# Fitting a nanobody to a strand of charged and greasy side chains

A β-strand poses a mixed chemical problem. Its backbone offers hydrogen bonds, while its side chains can put charges right beside greasy and aromatic surfaces. A binder has to satisfy them all in very little space.

The target here is an auto-transporter adhesin head GIN domain-containing protein from a Verrucomicrobiota bacterium, possibly just one domain of it.

Target sequence: MSLAGCNSQSGSIIEESLERVYPIEANADITVQNEDGAVLVYGSNTNELQIHATKKAYSSRRLKEIAIDVSVHATTVSIGTKFPPKRRWALTDHSGTVDYTIVLPATTNLQQLRLAAGEILVDGMRGLQQS

Starting nanobody: QVKLEESGGGLVQAGGSLRLSCAASERLFDRSSMAWFRQAPGAEREFVAVIEWGSRFTYYADSVKGRFTISRDNAKVTVYLQMNNLKREDTAVYFCAVNTGSKSSVREKDYDYWGQGTQVTVSS

Predicted starting complex, target first:
């Protein structure tokens, strides 16, 4: 009889979130870049940009390594995600996703939406999309 | 409970400058944000500027862009508002506010703790 030690207790997903709420111009240009995770974009009849981003990983160290950069200027919004370089010499934690939920005035221009892996949904935006 | 104490208000002539300070009673985590709001007589309180405690992110109301600068000193747990080229419409009670829960916003309802305010009066 062999007993393999199994630590298959529920893997603890650790989350850290942020929220941003700002008015933006009706014709503002929006750029979103993500790596792994989701980007959900919803149009609204308000003049507000709402960004909710949730980082998920198996460790606090990994969460701190994932950067979210948000830049809001007069008529330009840039949302970006950066993961650290992969380490090939060890079985290190390469886990991590960033899930974005972004609410934009329906009139704004989604100039770029890029995602390396995961789900993209754009709903309620009209006529001014370029992707 | 975070207590906030504003200082630096006063009377200034149009075109002049003032620097407001807001000191927090306890250390703030990097996820926090601090903001300035203002309330003119007979008006609703309105957003002025916000700064994130753990990043370089700042955001300004259109009415103050280019004239006001928000900054922070993490060691002193203090946020500042440098107000230049002051106009009569800048006359208001200025309030400092903090969100301790990872939210940065122009909406006053998103802030957890508030100072008592400091009066800024701009004369002709």
């Amino acid at each position: 009889m062999s007993l393999a030690g199994c630590n298959s207790q529920s893997g603890s997903i650790i989350e850290e979130s942020l929220e941003r709420v700002y008015p933006i111009e009706a014709n503002a240009d929006i750029t979103v870049q993500n790596e792994d995770g989701a980007v959900l974009v919803y149009g609204s009849n308000t003049n507000e940009l709402q960004i909710h981003a949730t980082k998920k990983a198996y460790s606090s160290r990994r969460l701190k390594e994932i950067a979210i950069d948000v830049s809001v200027h007069a008529t330009t919004v840039s949302i970006g995600t950066k993961f650290p370089p992969k380490r090939r010499w060890a079985l290190t934690d390469h886990s991590g996703t960033v899930d974005y939920t972004i609410v934009l005035p329906a009139t704004t221009n989604l100039q770029q939406l890029r995602l390396a892996a995961g789900e993209i949904l754009v709903d309620g935006m009209r006529g001014l999309q370029q992707s | 409970q975070v207590k906030l104490e504003e200082s630096g208000g006063g009377l200034v002539q149009a075109g002049g400058s003032l620097r407001l300070s807001c000191a927090a009673s306890e250390r703030l985590f990097d996820r926090s944000s601090m903001a300035w709001f203002r309330q003119a007589p007979g008006a609703e309180r309105e957003f002025v500027a916000v700064i994130e405690w753990g990043s370089r992110f700042t955001y300004y109301a259109d009415s103050v862009k280019g004239r006001f600068t928000i900054s922070r000193d993490n060691a002193k747990v203090t946020v500042y508002l440098q107000m230049n080229n002051l106009k009569r419409e800048d006359t208001a009670v200025y309030f400092c506010a903090v969100n301790t829960g990872s939210k940065s916003s122009v909406r006053e309802k998103d802030y957890d703790y508030w100072g008592q305010g400091t009066q800024v009066t701009v004369s002709s």

Nothing here is measured: the structures are predictions, and each effect on binding is computed from them. Residues are numbered sequentially along each chain, without an antibody numbering scheme.

The nanobody's CDR3 loop begins by pairing with the target's backbone at E19 and V21, while CDR2 meets target R20, Y22, P23 and V72. Each mutant is compared with the parent, meaning the best design so far. Changes always refer to the nanobody.

## E52→D

What happens when this CDR2 acid is shortened? E52→D is predicted to diminish binding. The parent's glutamate forms a salt bridge with target R20, whereas the mutant has no reliable pose. Aspartate keeps the charge, so the likely problem is reach.

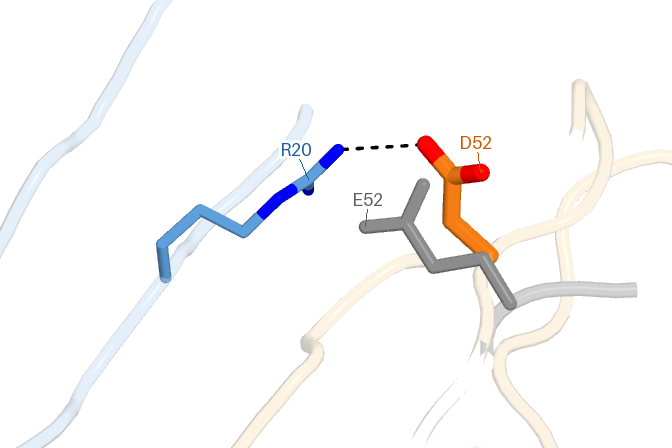
E52→D near target R20, with the old side chain gray, the new one orange and target residues blue. In every panel, a dashed line is a polar contact in that particular model; the description keeps to bonds found in a majority of the models.

## S105→D

How does an acid fare in CDR3? S105→D comes out far behind in the prediction. The serine rests against target V21, and with aspartate the model cannot place the binder confidently. A charge may be costly beside that greasy side chain, especially with target E19 nearby.

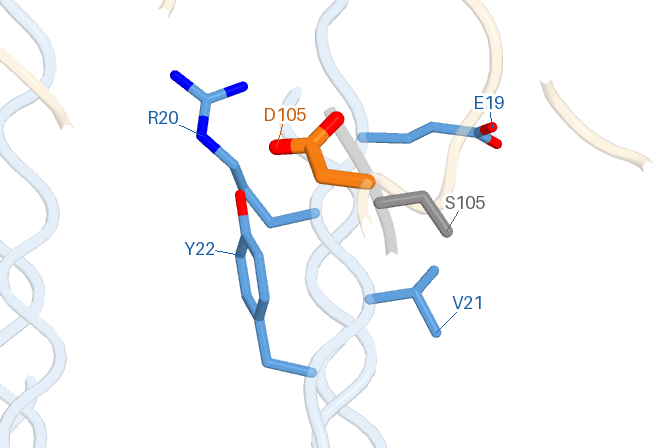
S105→D laid onto the parent's pose, with target E19, R20, V21 and Y22.

## F57→E

Can glutamate replace this CDR2 ring? F57→E is predicted to destabilize the complex severely. The phenylalanine lies against target Y22, and no convincing arrangement emerges without it. Glutamate presumably makes a poor substitute for a broad aromatic face.

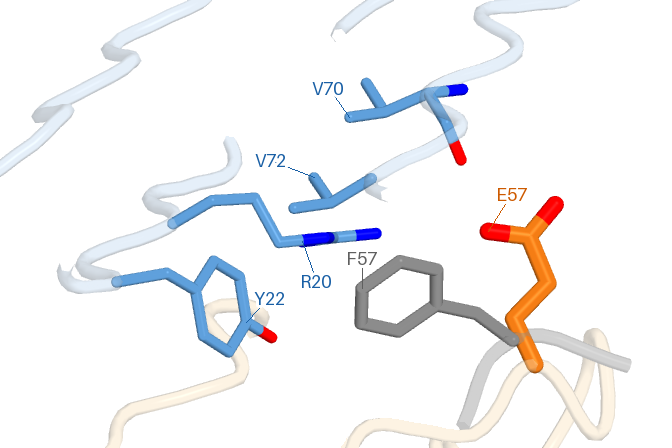
F57→E laid onto the parent's pose, with target R20, Y22, V70 and V72.

## F57→L

What about leucine at the same position? F57→L comes out behind in the prediction, though by less than glutamate. Its pose is also uncertain. Leucine is still hydrophobic, which suggests that the contact with target Y22 depends on the ring's size or flatness too.

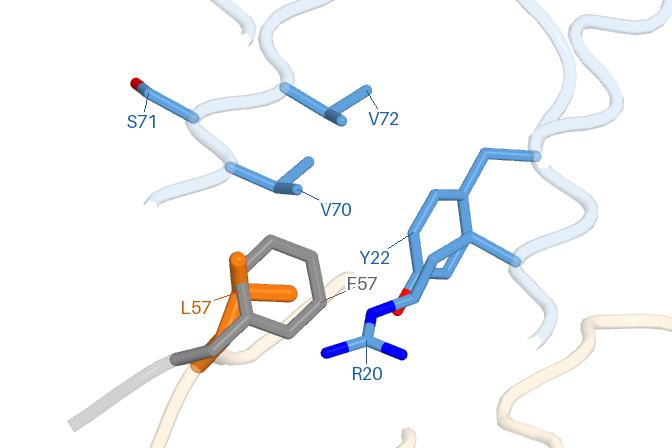
F57→L with target R20, Y22, V70, S71 and V72.

## S104→V

Does valine suit the middle of CDR3? The S104→V change is predicted to diminish binding. The serine makes backbone hydrogen bonds with target E19 and V21, plus a hydrogen bond to Y22. The mutant yields no dependable pose, perhaps because a branched side chain crowds the paired backbones.

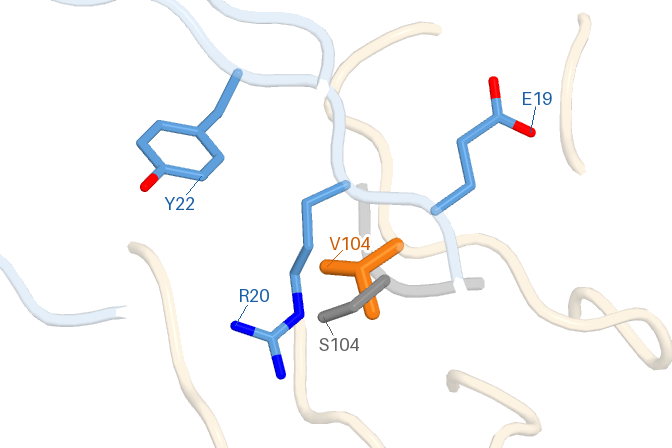
S104→V with target E19, R20 and Y22.

## S104→H

And a polar ring there? S104→H is predicted to destabilize the complex. Histidine can form hydrogen bonds, yet serine's links to target E19, V21 and Y22 again give way to an uncertain pose. Both replacements are larger than serine, so limited room is a plausible explanation.

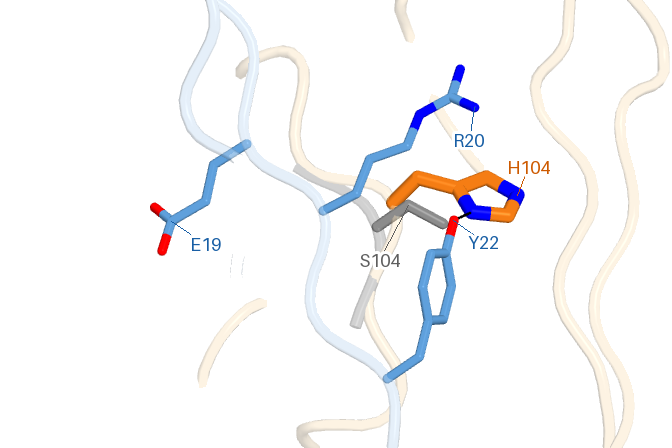
S104→H with target E19, R20 and Y22.

## K103→I

What if this CDR3 lysine turns hydrophobic? K103→I falls behind in the prediction. The lysine both leans on target E19 and forms a salt bridge with it. Isoleucine offers that acid no complementary charge, which may be why the model finds no trustworthy placement.

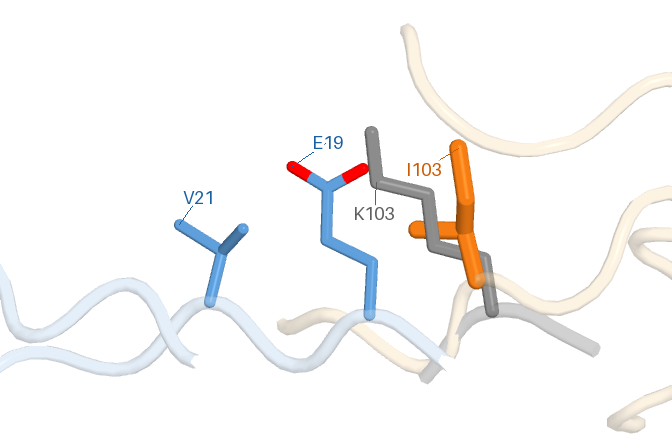
K103→I with target E19 and V21.

## F57→Y

What does adding a hydroxyl to the ring do? F57→Y is predicted to boost binding, and this mutant becomes the parent. Where phenylalanine packed against target Y22, tyrosine packs against R20 and hydrogen-bonds to Y22 and the backbone of V70. Elsewhere, binder R107 gains contact with target E48, while binder S104 loses its hydrogen bond to Y22. The advantage probably comes from keeping a ring while adding a polar anchor.

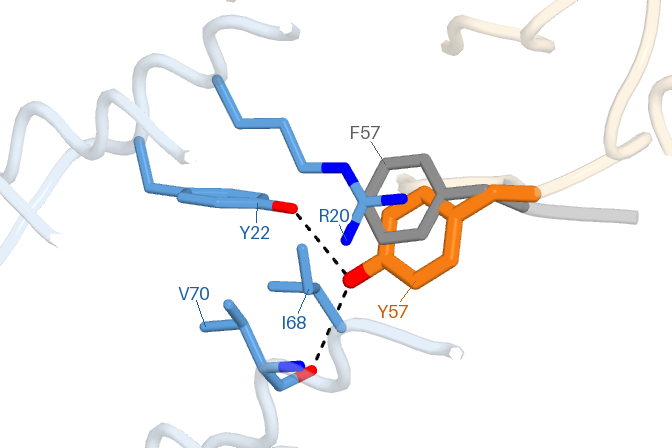
F57→Y with target R20, Y22, I68 and V70, the old binder laid onto the new pose.

## K103→L

How does leucine do in place of the lysine? On the Y57 parent, K103→L is predicted to diminish binding sharply. The lysine's contact with target E19 gives way to a pose too uncertain to interpret. As with isoleucine, removing a positive charge beside an acid is a possible cause.

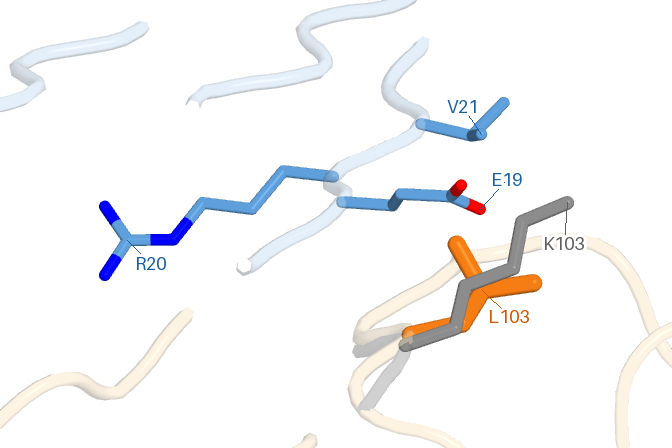
K103→L with target E19, R20 and V21.

## Y59→G

What follows from removing this CDR2 side chain? Y59→G lands far behind in the prediction. The parent's tyrosine covers target Y22 and P23, and the mutant has no well-defined position. Glycine cannot replace that surface and may also loosen the binder's backbone.

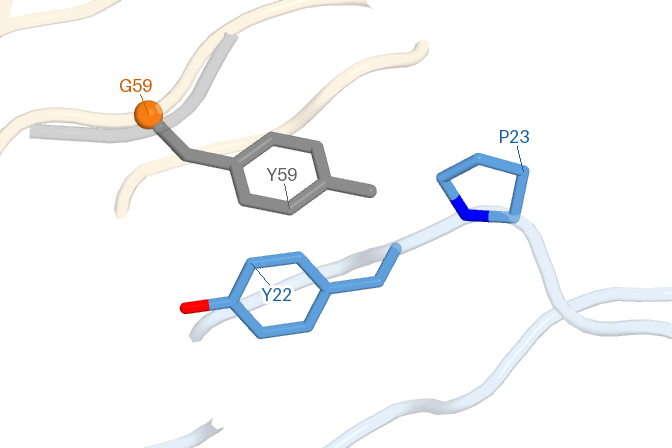
Y59→G laid onto the parent's pose, with target Y22 and P23.

## E52→R

What does reversing the charge do? E52→R is predicted to destabilize the complex greatly, and no credible pose results. Glutamate's salt bridge with target R20 would become an encounter between two positive charges. Together with the aspartate mutant, this suggests that both charge and length matter.

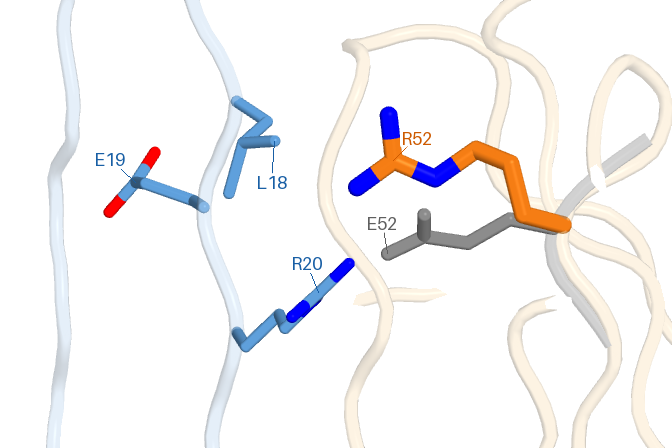
E52→R laid onto the parent's pose, with target L18, E19 and R20.

## V106→Y

How does a large ring fare at this CDR3 position? V106→Y comes out far ahead in the prediction and is carried forward. Tyrosine keeps valine's backbone hydrogen bond with target V21 and its packing against V21, Y22 and P23. It also reaches target E48, touching it and forming a hydrogen bond, while binder R107 loses its contact there. The longer side chain seems to span the hydrophobic patch and find a polar partner beyond it.

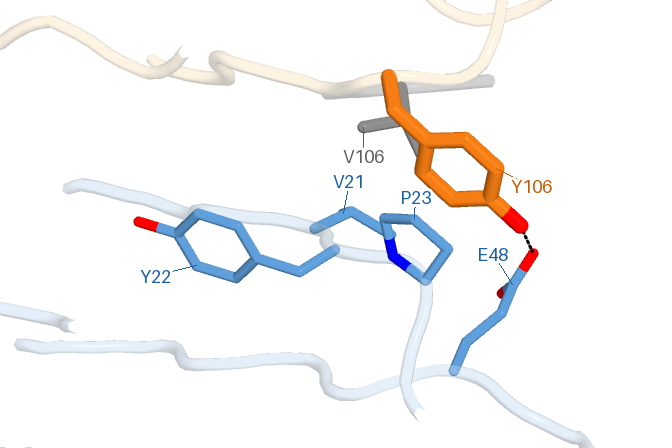
V106→Y with target V21, Y22, P23 and E48.

## K103→L alongside Y106

Does leucine behave differently in the new parent? Here K103→L is predicted to diminish binding, though less steeply than before. Lysine touches target E19 and V21, while leucine touches only E19. Binder Y57 gains packing with target Y22 but loses its hydrogen bond to V70, and binder S105 slips off V21. This parent shows no steady salt bridge at 103, so lysine's length and flexibility may matter alongside its charge.

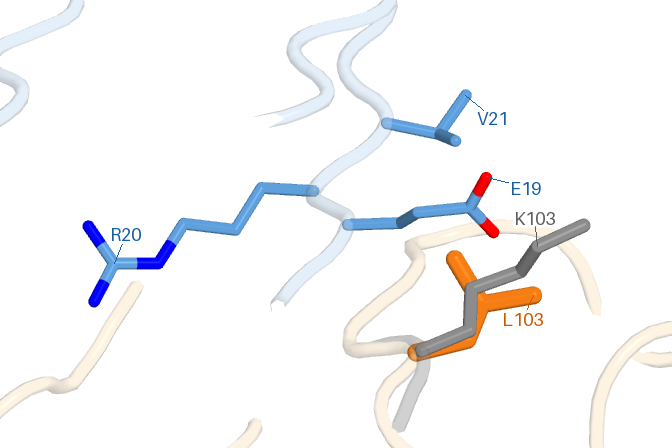
K103→L with target E19, R20 and V21.

## K103→D

What about an acid at 103? With K103→D, the design comes out far behind in the prediction. The pose shifts, and aspartate trades lysine's packing on target E19 and V21 for contact with L18 and hydrogen bonds to the E19 backbone. Binder Y57 picks up target Y22, but binder S102 loses its backbone bond with E19 and S105 loses V21. Repulsion from E19 may be disturbing the strand pairing.

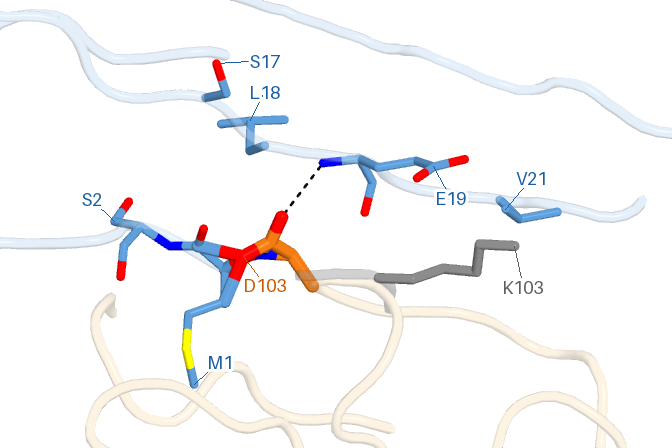
K103→D with target M1, S2, S17, L18, E19 and V21.

## V50→F

What does a bigger side chain do at this CDR2 position? V50→F is predicted to stabilize the complex, making this mutant the parent. Valine has no consistent contact with the target, whereas phenylalanine reaches Y22. Binder Y57 also gains packing against target Y22 and V70, although K103 loses touch with V21. The new ring plausibly fills spare room around Y22.

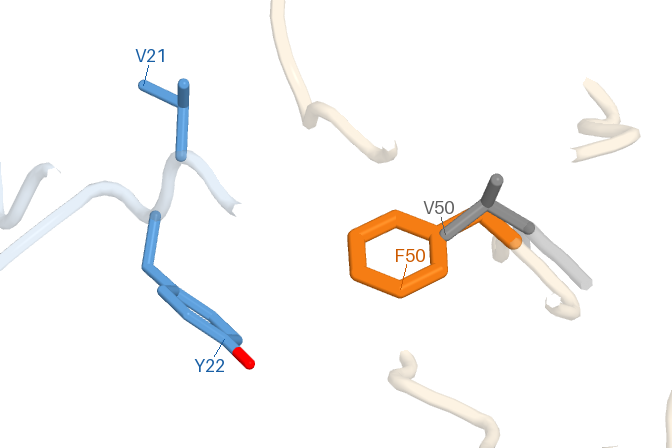
V50→F with target V21 and Y22.

## What this target wants

The best design combines F57→Y, V106→Y and V50→F. It comes out far ahead of the start in the prediction, with a confidently modelled interface.

Final nanobody: QVKLEESGGGLVQAGGSLRLSCAASERLFDRSSMAWFRQAPGAEREFVAFIEWGSRYTYYADSVKGRFTISRDNAKVTVYLQMNNLKREDTAVYFCAVNTGSKSSYREKDYDYWGQGTQVTVSS

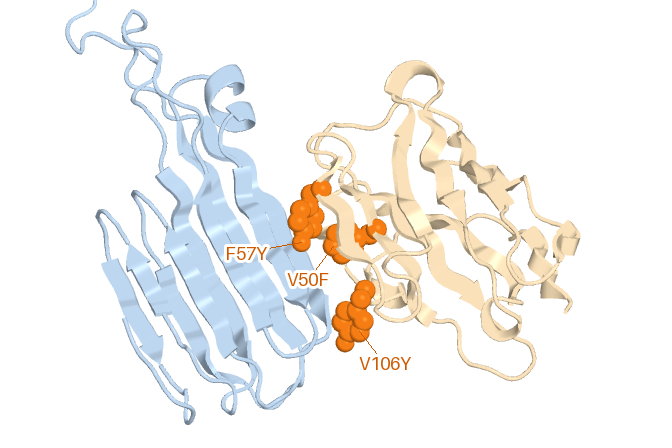
The whole final complex, with the target pale blue, the binder pale orange and side chains that differ from the start as orange spheres.

The predictions favor aromatic side chains around target Y22, supplied by binder F50, Y57, Y59 and Y106. Tyrosine suits places with a polar partner in reach: the target's V70 backbone for position 57, and its E48 for position 106.

They also favor preserving CDR3's backbone pairing with target E19 and V21, through binder positions 102, 104 and 106. Serine is preferred over the replacements tried at 104 and 105. Among the charges, binder E52 faces target R20, and binder K103 forms a salt bridge with target E19 in the final model. That model also links binder D30, K65 and R107 to target K64, H73 and E48 respectively, though no mutant tests those pairs.

On this computed evidence, avoid losing the rings at 57 and 59, adding bulk at 104, putting an acid at 103 or 105, swapping K103 for a hydrophobic residue, and shortening E52 or reversing its charge.